Antibody swaps against a HemN C-terminal domain-containing protein

The target is a HemN C-terminal domain-containing protein from Oscillospiraceae: MSLTMLEEKTCSVFDIINSYNGITIEELIDNLNSKYADSFFFNAHVTLDDLIETNVLIGRLKIDNGCIFITERGKQYLNTLK
Starting antibody Fv, each chain numbered sequentially along its own length: VH: QVQLQESGPGLVKPSETLSLTCTVSGGSIRRRFSYLGWIRQPPGKGLEWIGSIYYDGSTDYNPSLKSRVTISVDTSKNQFSLKMNSMTAADTAVYYCARLFIVPSDTKPGIFYVIVAYWGQGTLVTVSS VL: QSALTQPPSVSGAPGQRVAISCTGSSANIGDGNGVHWYQQLPRTAPKLLIYGNSGRASGVPDRFSGSQSGTSASLVITGLQPEDEADYFCQSWDSSLNALVFGTGTKVTVL

This is the structural model for those sequences.
Amino acid sequence: MSLTMLEEKTCSVFDIINSYNGITIEELIDNLNSKYADSFFFNAHVTLDDLIETNVLIGRLKIDNGCIFITERGKQYLNTLK
Amino acid sequence: QVQLQESGPGLVKPSETLSLTCTVSGGSIRRRFSYLGWIRQPPGKGLEWIGSIYYDGSTDYNPSLKSRVTISVDTSKNQFSLKMNSMTAADTAVYYCARLFIVPSDTKPGIFYVIVAYWGQGTLVTVSS
Amino acid sequence: QSALTQPPSVSGAPGQRVAISCTGSSANIGDGNGVHWYQQLPRTAPKLLIYGNSGRASGVPDRFSGSQSGTSASLVITGLQPEDEADYFCQSWDSSLNALVFGTGTKVTVL
């Protein structure tokens, strides 16, 4: 397992979510597919669904009416990755 | 919503092999769940991690149990399983399956939290003749 | 060593403050691997209470708080309620063992 790859995936996902005021999972997938090859996102031990759910659990993301939002904690974390 | 349900025999004879299965509902193991595990608790005592499995089949085991434990996943049945050889009375416990999360920590780059996010209901396994 | 050390029991009257220590090593808590806490009510499965040292899981009241310093962590319950009577376990990852490790458990009794 590449732990560096998980940080890279997290940054990529958070960047997209941060550019919207609420994004559906379908819109997120469309954005990821337009920016990245499928193999980049599927080569690690963590799926997109798990990545989102774990970061909701720890308060970096939230879901409201089917839309994913980045929180202030999520923005702070994103800044540490850049 | 993801749910975890343990199944298997409640009674195992000494020296025999325990075989438990965890059925996962509310999503596909292959597509949704990165890390799944087994944890046990002897009656009135603390918790012991047995091992975990990634959806791709790679495993991590508690070093103290590794020689007699095998965890496997069957994505076609949406199940993962525990086999534990050479059972003794000391192995009497409630066995839980669990969904684990791995997430990058806030504190240091390259450090990850491993969290037991969801637990099954547990199944008591008694080792007795 | 494979377990984090907790006191076997603590007690308090309703409304009081109790604290539960969790002592580990440089390979687990001291390595920044995070400390998570689980509440186990009688005859039930454990459930996540605190994650990442101090975060509260969904539905957990703010009278529960967690902290970490050095190789140790603490769970504090203020305004102790009868329903808080349970076993509490800390948990971390141990980088030297490559293993998930739990604390020895603390029984909280409400007097």
Every structure and every outcome below is computed, not measured; the effects are likely, but no experiment has verified them.

1. Q: Heavy Phe112, in CDR-H3, packs on target Leu6 and Glu7. What happens with heavy F112W, a still larger aromatic?
A: The swap comes out behind in the prediction, so the starting design remains the current lead. The model cannot place Trp112 with confidence, so the packing on Leu6 and Glu7 is no longer assured. Perhaps the bulkier ring is hard to fit here.

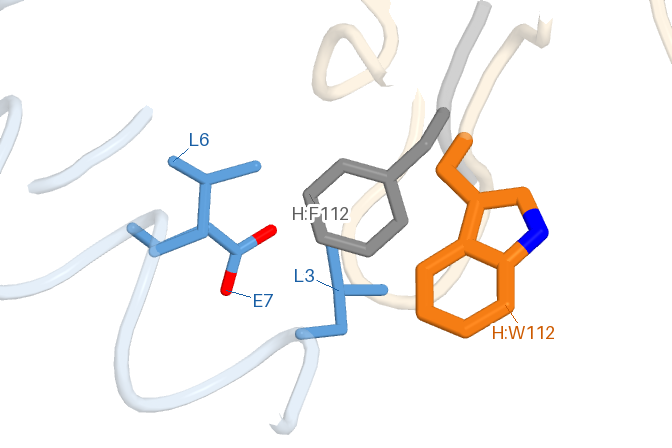
Heavy F112W near target Leu3, Leu6 and Glu7, with the old side chain gray, the new one orange and target residues blue. In every panel, a dashed line is a polar contact in that particular model; the discussion ignores those that don't recur across predictions.

2. Q: Heavy Asp106, also in CDR-H3, forms salt bridges with target Arg60 and Arg73. What does heavy D106K do?
A: The predicted effect is strongly negative, and the lead stays as it was. Asp106 is an acid facing two bases. Lys106 has no reliable modelled position, and its positive charge would probably be repelled by both arginines.

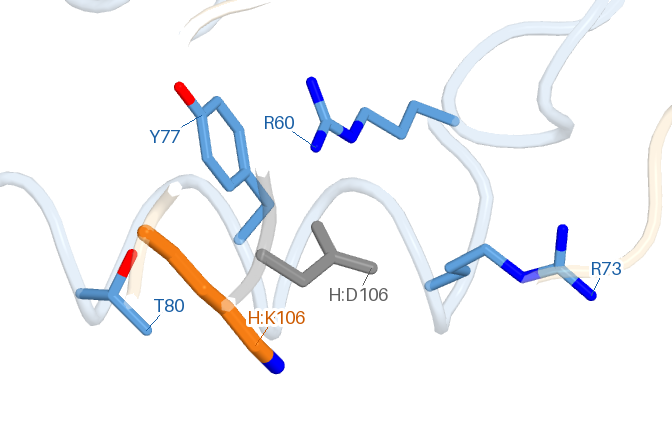
Heavy D106K near target Arg60, Arg73, Tyr77 and Thr80.

3. Q: Heavy Asp60, in CDR-H2, has no steady contact with the target. Can heavy D60N, which removes a negative charge, matter at all?
A: It is superior by the score and becomes the current lead. Asn60 does not touch the target steadily either, but the whole pose shifts. Heavy Arg31 gains hydrogen bonds to Thr54 and to the backbone of Asp50, and heavy Arg32 packs on Val46. In exchange, heavy Arg99 loses its salt bridges with Asp50 and Glu53, and heavy Pro104 loses its packing on Leu6. The contacts do not show why a swap at this position would cause all that.

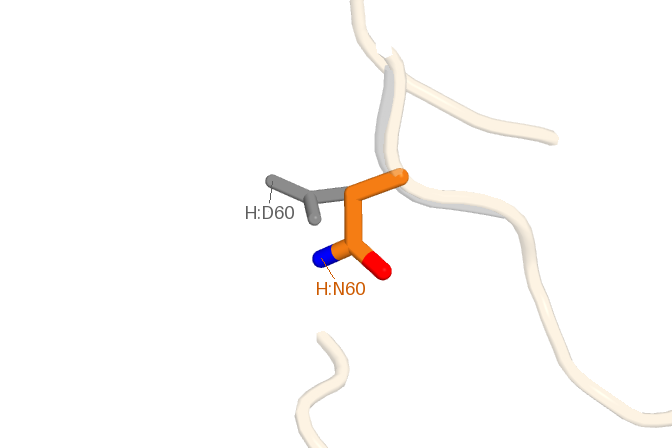
Heavy D60N, with the old binder laid onto the new pose and no target residue close enough to be drawn.

4. Q: Three CDR-H3 residues now change together: heavy F101M + V103A + F112L. How does trimming these hydrophobic side chains affect the lead?
A: The trio comes out level in the prediction, and the lead is kept. Phe101 packs on Thr54 and Leu57, while Met101 keeps only Thr54. Position 103 makes slight contact with Thr54 and Ile58 either way, and Ala103 also reaches Leu6. At 112, packing on Leu3 and Glu7 gives way to packing on Thr4. Elsewhere, Arg31 loses its hydrogen bonds to Thr54 and the Asp50 backbone, while Pro104 packs on Leu6 and Glu7 and heavy Pro109 on Met1. Gains and losses may simply offset each other.

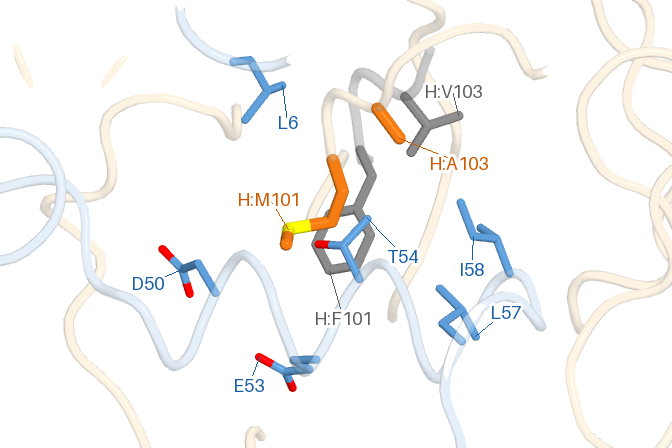
Heavy F101M and V103A near target Leu6, Asp50, Glu53, Thr54, Leu57 and Ile58.

5. Q: Heavy Pro104, in CDR-H3, packs on target Tyr77, and its backbone hydrogen-bonds to Arg60. What does heavy P104T change?
A: It is expected to be a stronger binder and becomes the current lead. Thr104 keeps the backbone bond to Arg60, adds side-chain hydrogen bonds to Arg60 and Tyr77, and packs on Leu6 and Glu7. A likely reason is the hydroxyl group, which proline lacks. There is a cost: Arg31 loses its bonds to Thr54 and the Asp50 backbone, and Arg32 its packing on Val46. Heavy Phe101 now also packs on Glu53, and light Leu48 on Leu57.

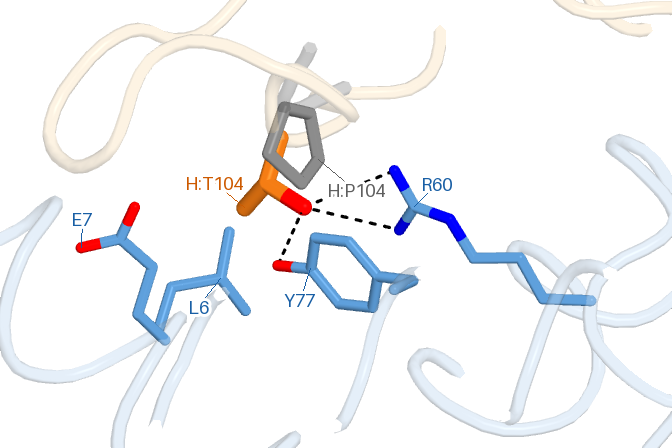
Heavy P104T near target Leu6, Glu7, Arg60 and Tyr77.

6. Q: The surroundings have changed since heavy D106K was first tried. Does it fare differently in the new lead, where Asp106 has a salt bridge with target Arg60?
A: No: it is again far inferior by the score, and the lead stands. Lys106 can be placed this time, but it only grazes Arg60, Gln76, Tyr77 and Thr80. The salt bridge is gone, and like charges now probably face each other.

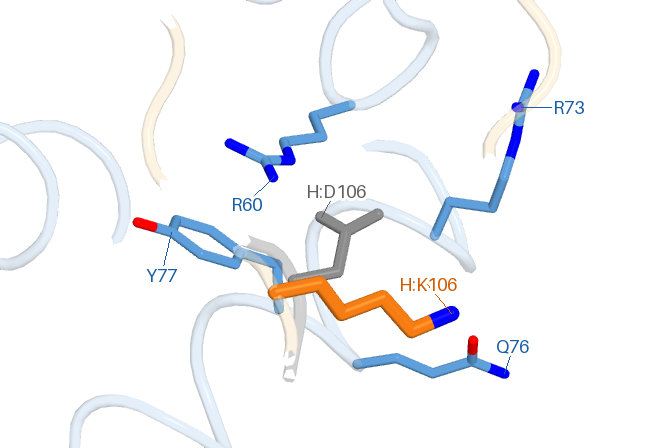
Heavy D106K near target Arg60, Arg73, Gln76 and Tyr77.

7. Q: In the current lead, heavy Phe112 has no steady contact with the target. What does a hydroxyl add in heavy F112Y?
A: The prediction shows no real difference, so the lead is unchanged. Yet the contacts look richer: Tyr112 hydrogen-bonds to target Thr4 and packs on Thr4 and Leu6, while Arg32 packs on His45. Why these additions bring no predicted gain is not clear from the contacts.

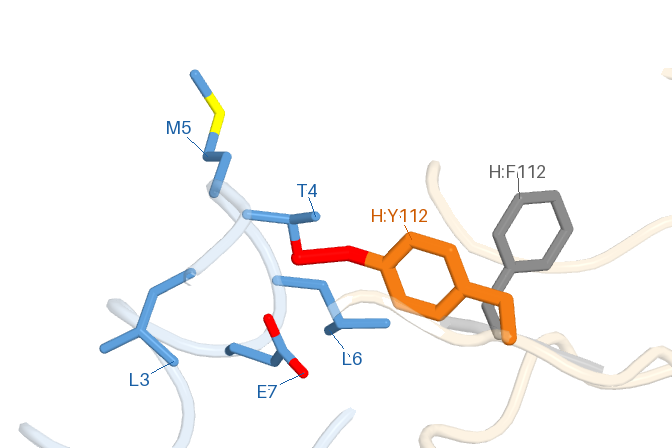
Heavy F112Y near target Leu3, Thr4, Met5, Leu6 and Glu7.

8. Q: Heavy Arg30, in CDR-H1, only grazes target Val46. Is its charge needed, or will heavy R30L do as well?
A: The two score about the same, and the lead is retained. Leu30 has no steady contact, so little is lost at the position itself. Nearby, Arg31 gains a hydrogen bond to Thr54 and Arg32 packs on His45. Arg30 probably contributes little because it hardly meets the target.

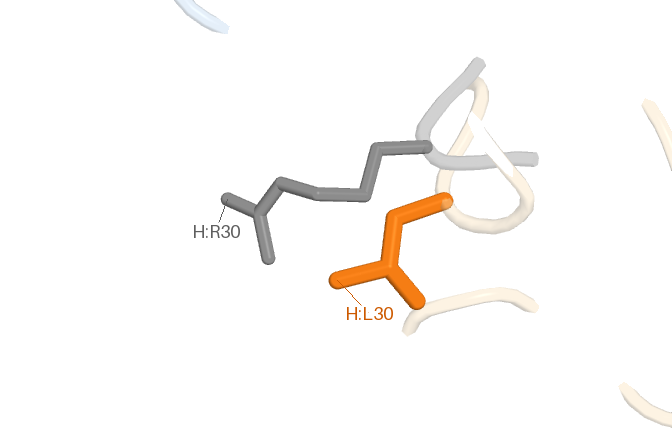
Heavy R30L, with no target residue close enough to be drawn.

9. Q: Heavy R31N + D106S + P109A alters one CDR-H1 residue and two in CDR-H3. Can smaller, uncharged side chains take over?
A: The trio is expected to be a much weaker binder, and the lead holds. Arg31 packs on target Asp50 and has a salt bridge with Glu53; Asn31 keeps only Asp50, by packing and a hydrogen bond. Asp106 gives up its salt bridge with Arg60 for a hydrogen bond from Ser106. Position 109 makes only slight contact before and after. Light Tyr51 gains a hydrogen bond to the Ile58 backbone. Losing two charge pairs may explain the drop, but the trial cannot divide the blame.

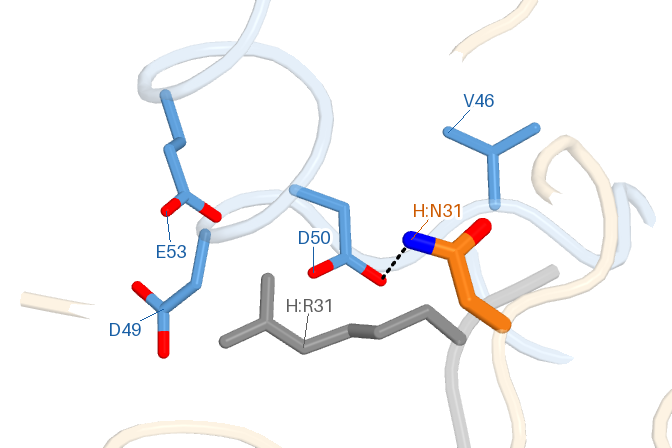
Heavy R31N near target Val46, Asp49, Asp50 and Glu53.

10. Q: Next come heavy R30L + heavy G110E + light R56Y, in CDR-H1, CDR-H3 and CDR-L2. Light Arg56 sits near target Arg73, a like charge. Does the set help?
A: It comes out behind in the prediction, and the lead stays. Light Tyr56 keeps the backbone hydrogen bond to Arg73 that Arg56 had. Heavy Gly110 has a backbone hydrogen bond to Glu7, which Glu110 loses, and Thr104 no longer packs on Leu6 and Glu7. New packing by Arg32 on His45, heavy Phe33 on Met1 and Pro109 on Tyr77 does not make up for this. R30L alone was neutral, so suspicion falls on the other two swaps or on the combination; an acid placed beside Glu7 is one plausible problem.

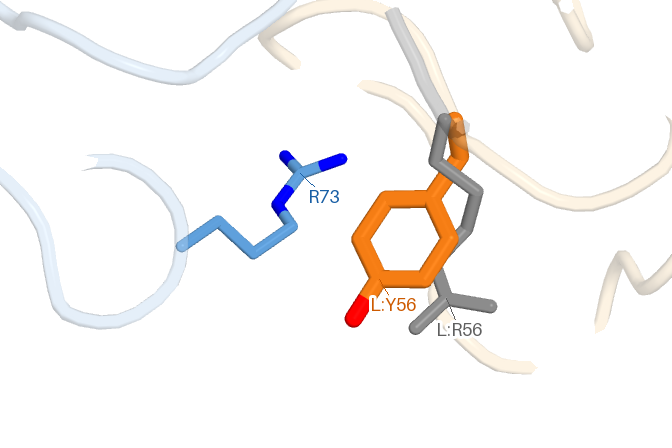
Light R56Y near target Arg73.

11. Q: Heavy Ser105, in CDR-H3, touches target Arg60 and Tyr77 only slightly. Can heavy S105R, with its longer reach, do more?
A: The predicted effect is negative, and the lead is kept. Arg105 makes no firmer contact with Arg60 or Tyr77 than serine did, though Thr104 gains packing on Tyr77. Bringing a positive charge close to Arg60 is the likely drawback.

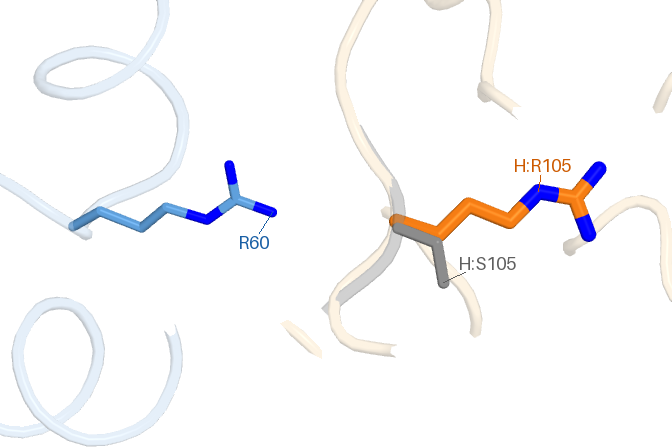
Heavy S105R near target Arg60.

12. Q: Heavy R32F + V103I + F112Y puts an aromatic in CDR-H1 and changes two CDR-H3 residues. What does the combination do?
A: It is superior by the score and becomes the current lead. Arg32 merely grazes target Asp50, whereas Phe32 packs on His45. Ile103 touches Thr54 and Ile58 lightly, where Val103 packed on Ile58. Tyr112 again hydrogen-bonds to Thr4 and packs on Thr4 and Leu6. Arg31 regains its bonds to Thr54 and the Asp50 backbone, and light Tyr51 gains one to the Ile58 backbone; Phe101 loses Glu53, and light Leu48 loses Leu57. Aromatic packing on His45 may help, but F112Y alone was neutral and the other two swaps were not tested singly.

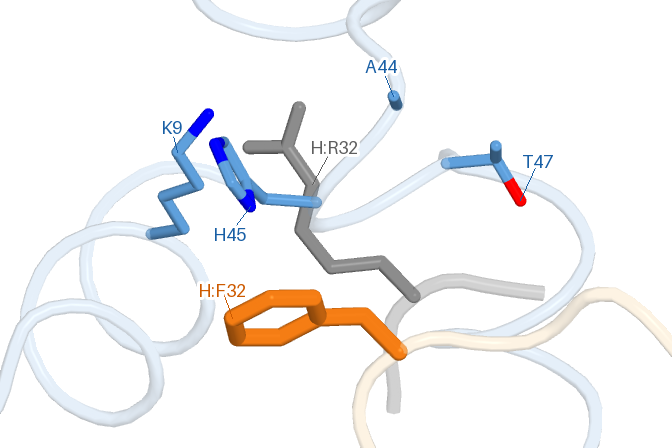
Heavy R32F near target Lys9, Ala44, His45 and Thr47.

13. Q: Is Thr104 still useful in this new setting? Heavy T104P restores the proline.
A: The reversal is inferior by the score, so the threonine stays in the lead. Pro104 keeps the backbone bond to target Arg60 and packs on Leu6 and Tyr77, but the side-chain hydrogen bonds to Arg60 and Tyr77 disappear, as does the packing on Glu7. Gly110 also loses its backbone bond to Glu7, and Tyr112 its packing on Thr4 and Leu6. As before, the missing hydroxyl is the likely reason.

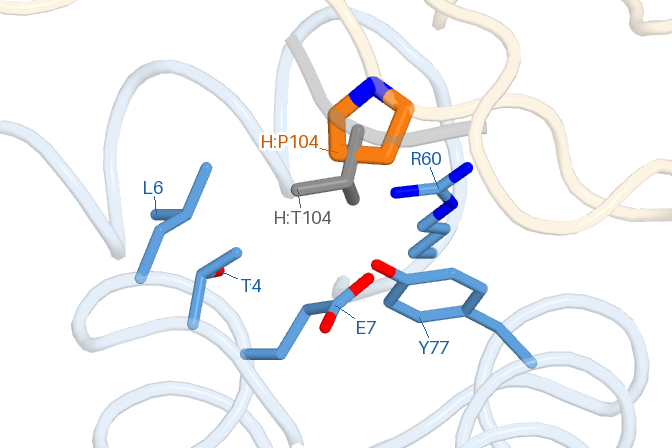
Heavy T104P near target Thr4, Leu6, Glu7, Arg60 and Tyr77.

14. Q: Heavy R31N + F33W + Y112I changes two CDR-H1 residues and one in CDR-H3. How does the lead take it?
A: Badly: the trio is expected to be a far weaker binder, and the lead remains. Arg31 has salt bridges with target Asp50 and Glu53 and hydrogen bonds to Thr54 and the Asp50 backbone; Asn31 keeps contact with Asp50 alone. Phe33 packs on Met5, Leu6 and Val46, while Trp33 turns to Leu6, Lys9, Leu48 and Leu51 and hydrogen-bonds to Thr10. Ile112 gives up Thr4 and Leu6 for Leu3. The pose shifts, and Phe32 leaves His45. Lost charge pairing at 31 may contribute, but the swaps are not separated.

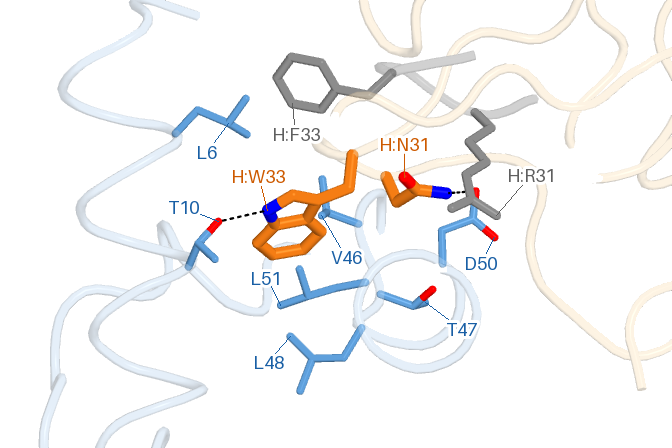
Heavy F33W and R31N near target Leu6, Thr10, Val46, Thr47, Leu48, Asp50 and Leu51.

15. Q: Heavy I102Q + I103F + S105R alters three residues in CDR-H3. Does the extra packing expected of Phe103 pay off?
A: The predicted effect is strongly negative, and the lead stands. Phe103 does pack on target Thr54 and Ile58, which Ile103 only brushes. Gln102 and Arg105 still make only slight contacts. But the pose shifts: Arg31 trades its hydrogen bonds to Thr54 and the Asp50 backbone for a salt bridge with Asp49, and Phe32 leaves His45. S105R was already unfavorable alone, perhaps through its charge near Arg60; the rest of the drop cannot be assigned.

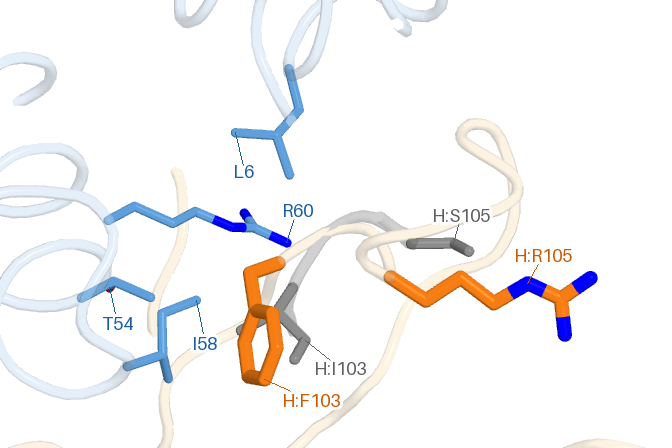
Heavy I103F and S105R near target Leu6, Thr54, Ile58 and Arg60.

The overall best is the lead from trial 12, carrying heavy R32F, D60N, V103I, P104T and F112Y, and predicted to be far better than the start: VH: QVQLQESGPGLVKPSETLSLTCTVSGGSIRRFFSYLGWIRQPPGKGLEWIGSIYYDGSTNYNPSLKSRVTISVDTSKNQFSLKMNSMTAADTAVYYCARLFIITSDTKPGIYYVIVAYWGQGTLVTVSS VL: QSALTQPPSVSGAPGQRVAISCTGSSANIGDGNGVHWYQQLPRTAPKLLIYGNSGRASGVPDRFSGSQSGTSASLVITGLQPEDEADYFCQSWDSSLNALVFGTGTKVTVL

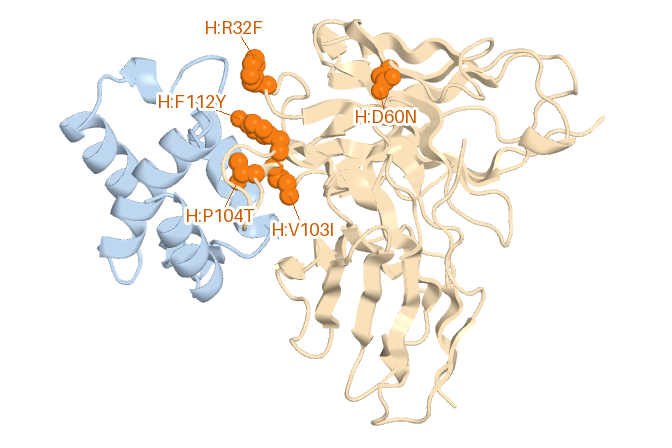
The whole final complex, with the target pale blue, the binder pale orange and the side chains that differ from the start as orange spheres.

What does this target want from a binder? The predictions favor matching its charges. Heavy 106 should be acidic, facing Arg60 and Arg73: lysine fails there twice. Arginine at heavy 31 suits Asp50 and Glu53, though asparagine was tried only alongside other swaps. Heavy 104 favors threonine over proline in both directions tested, with a small side chain that can both hydrogen-bond and pack. Heavy 112 accepts phenylalanine or tyrosine, while tryptophan is disfavored. Phenylalanine at heavy 32 looks promising against His45, but was tested only in a group. Asparagine at heavy 60 is favored without a direct contact to explain it. Glycine at heavy 110 and light Tyr51 also carry modelled contacts; the first was changed only within a group, the second never. The main things to avoid are positive charge at heavy 105 or 106, near Arg60, and, more tentatively, an acid at heavy 110, beside Glu7.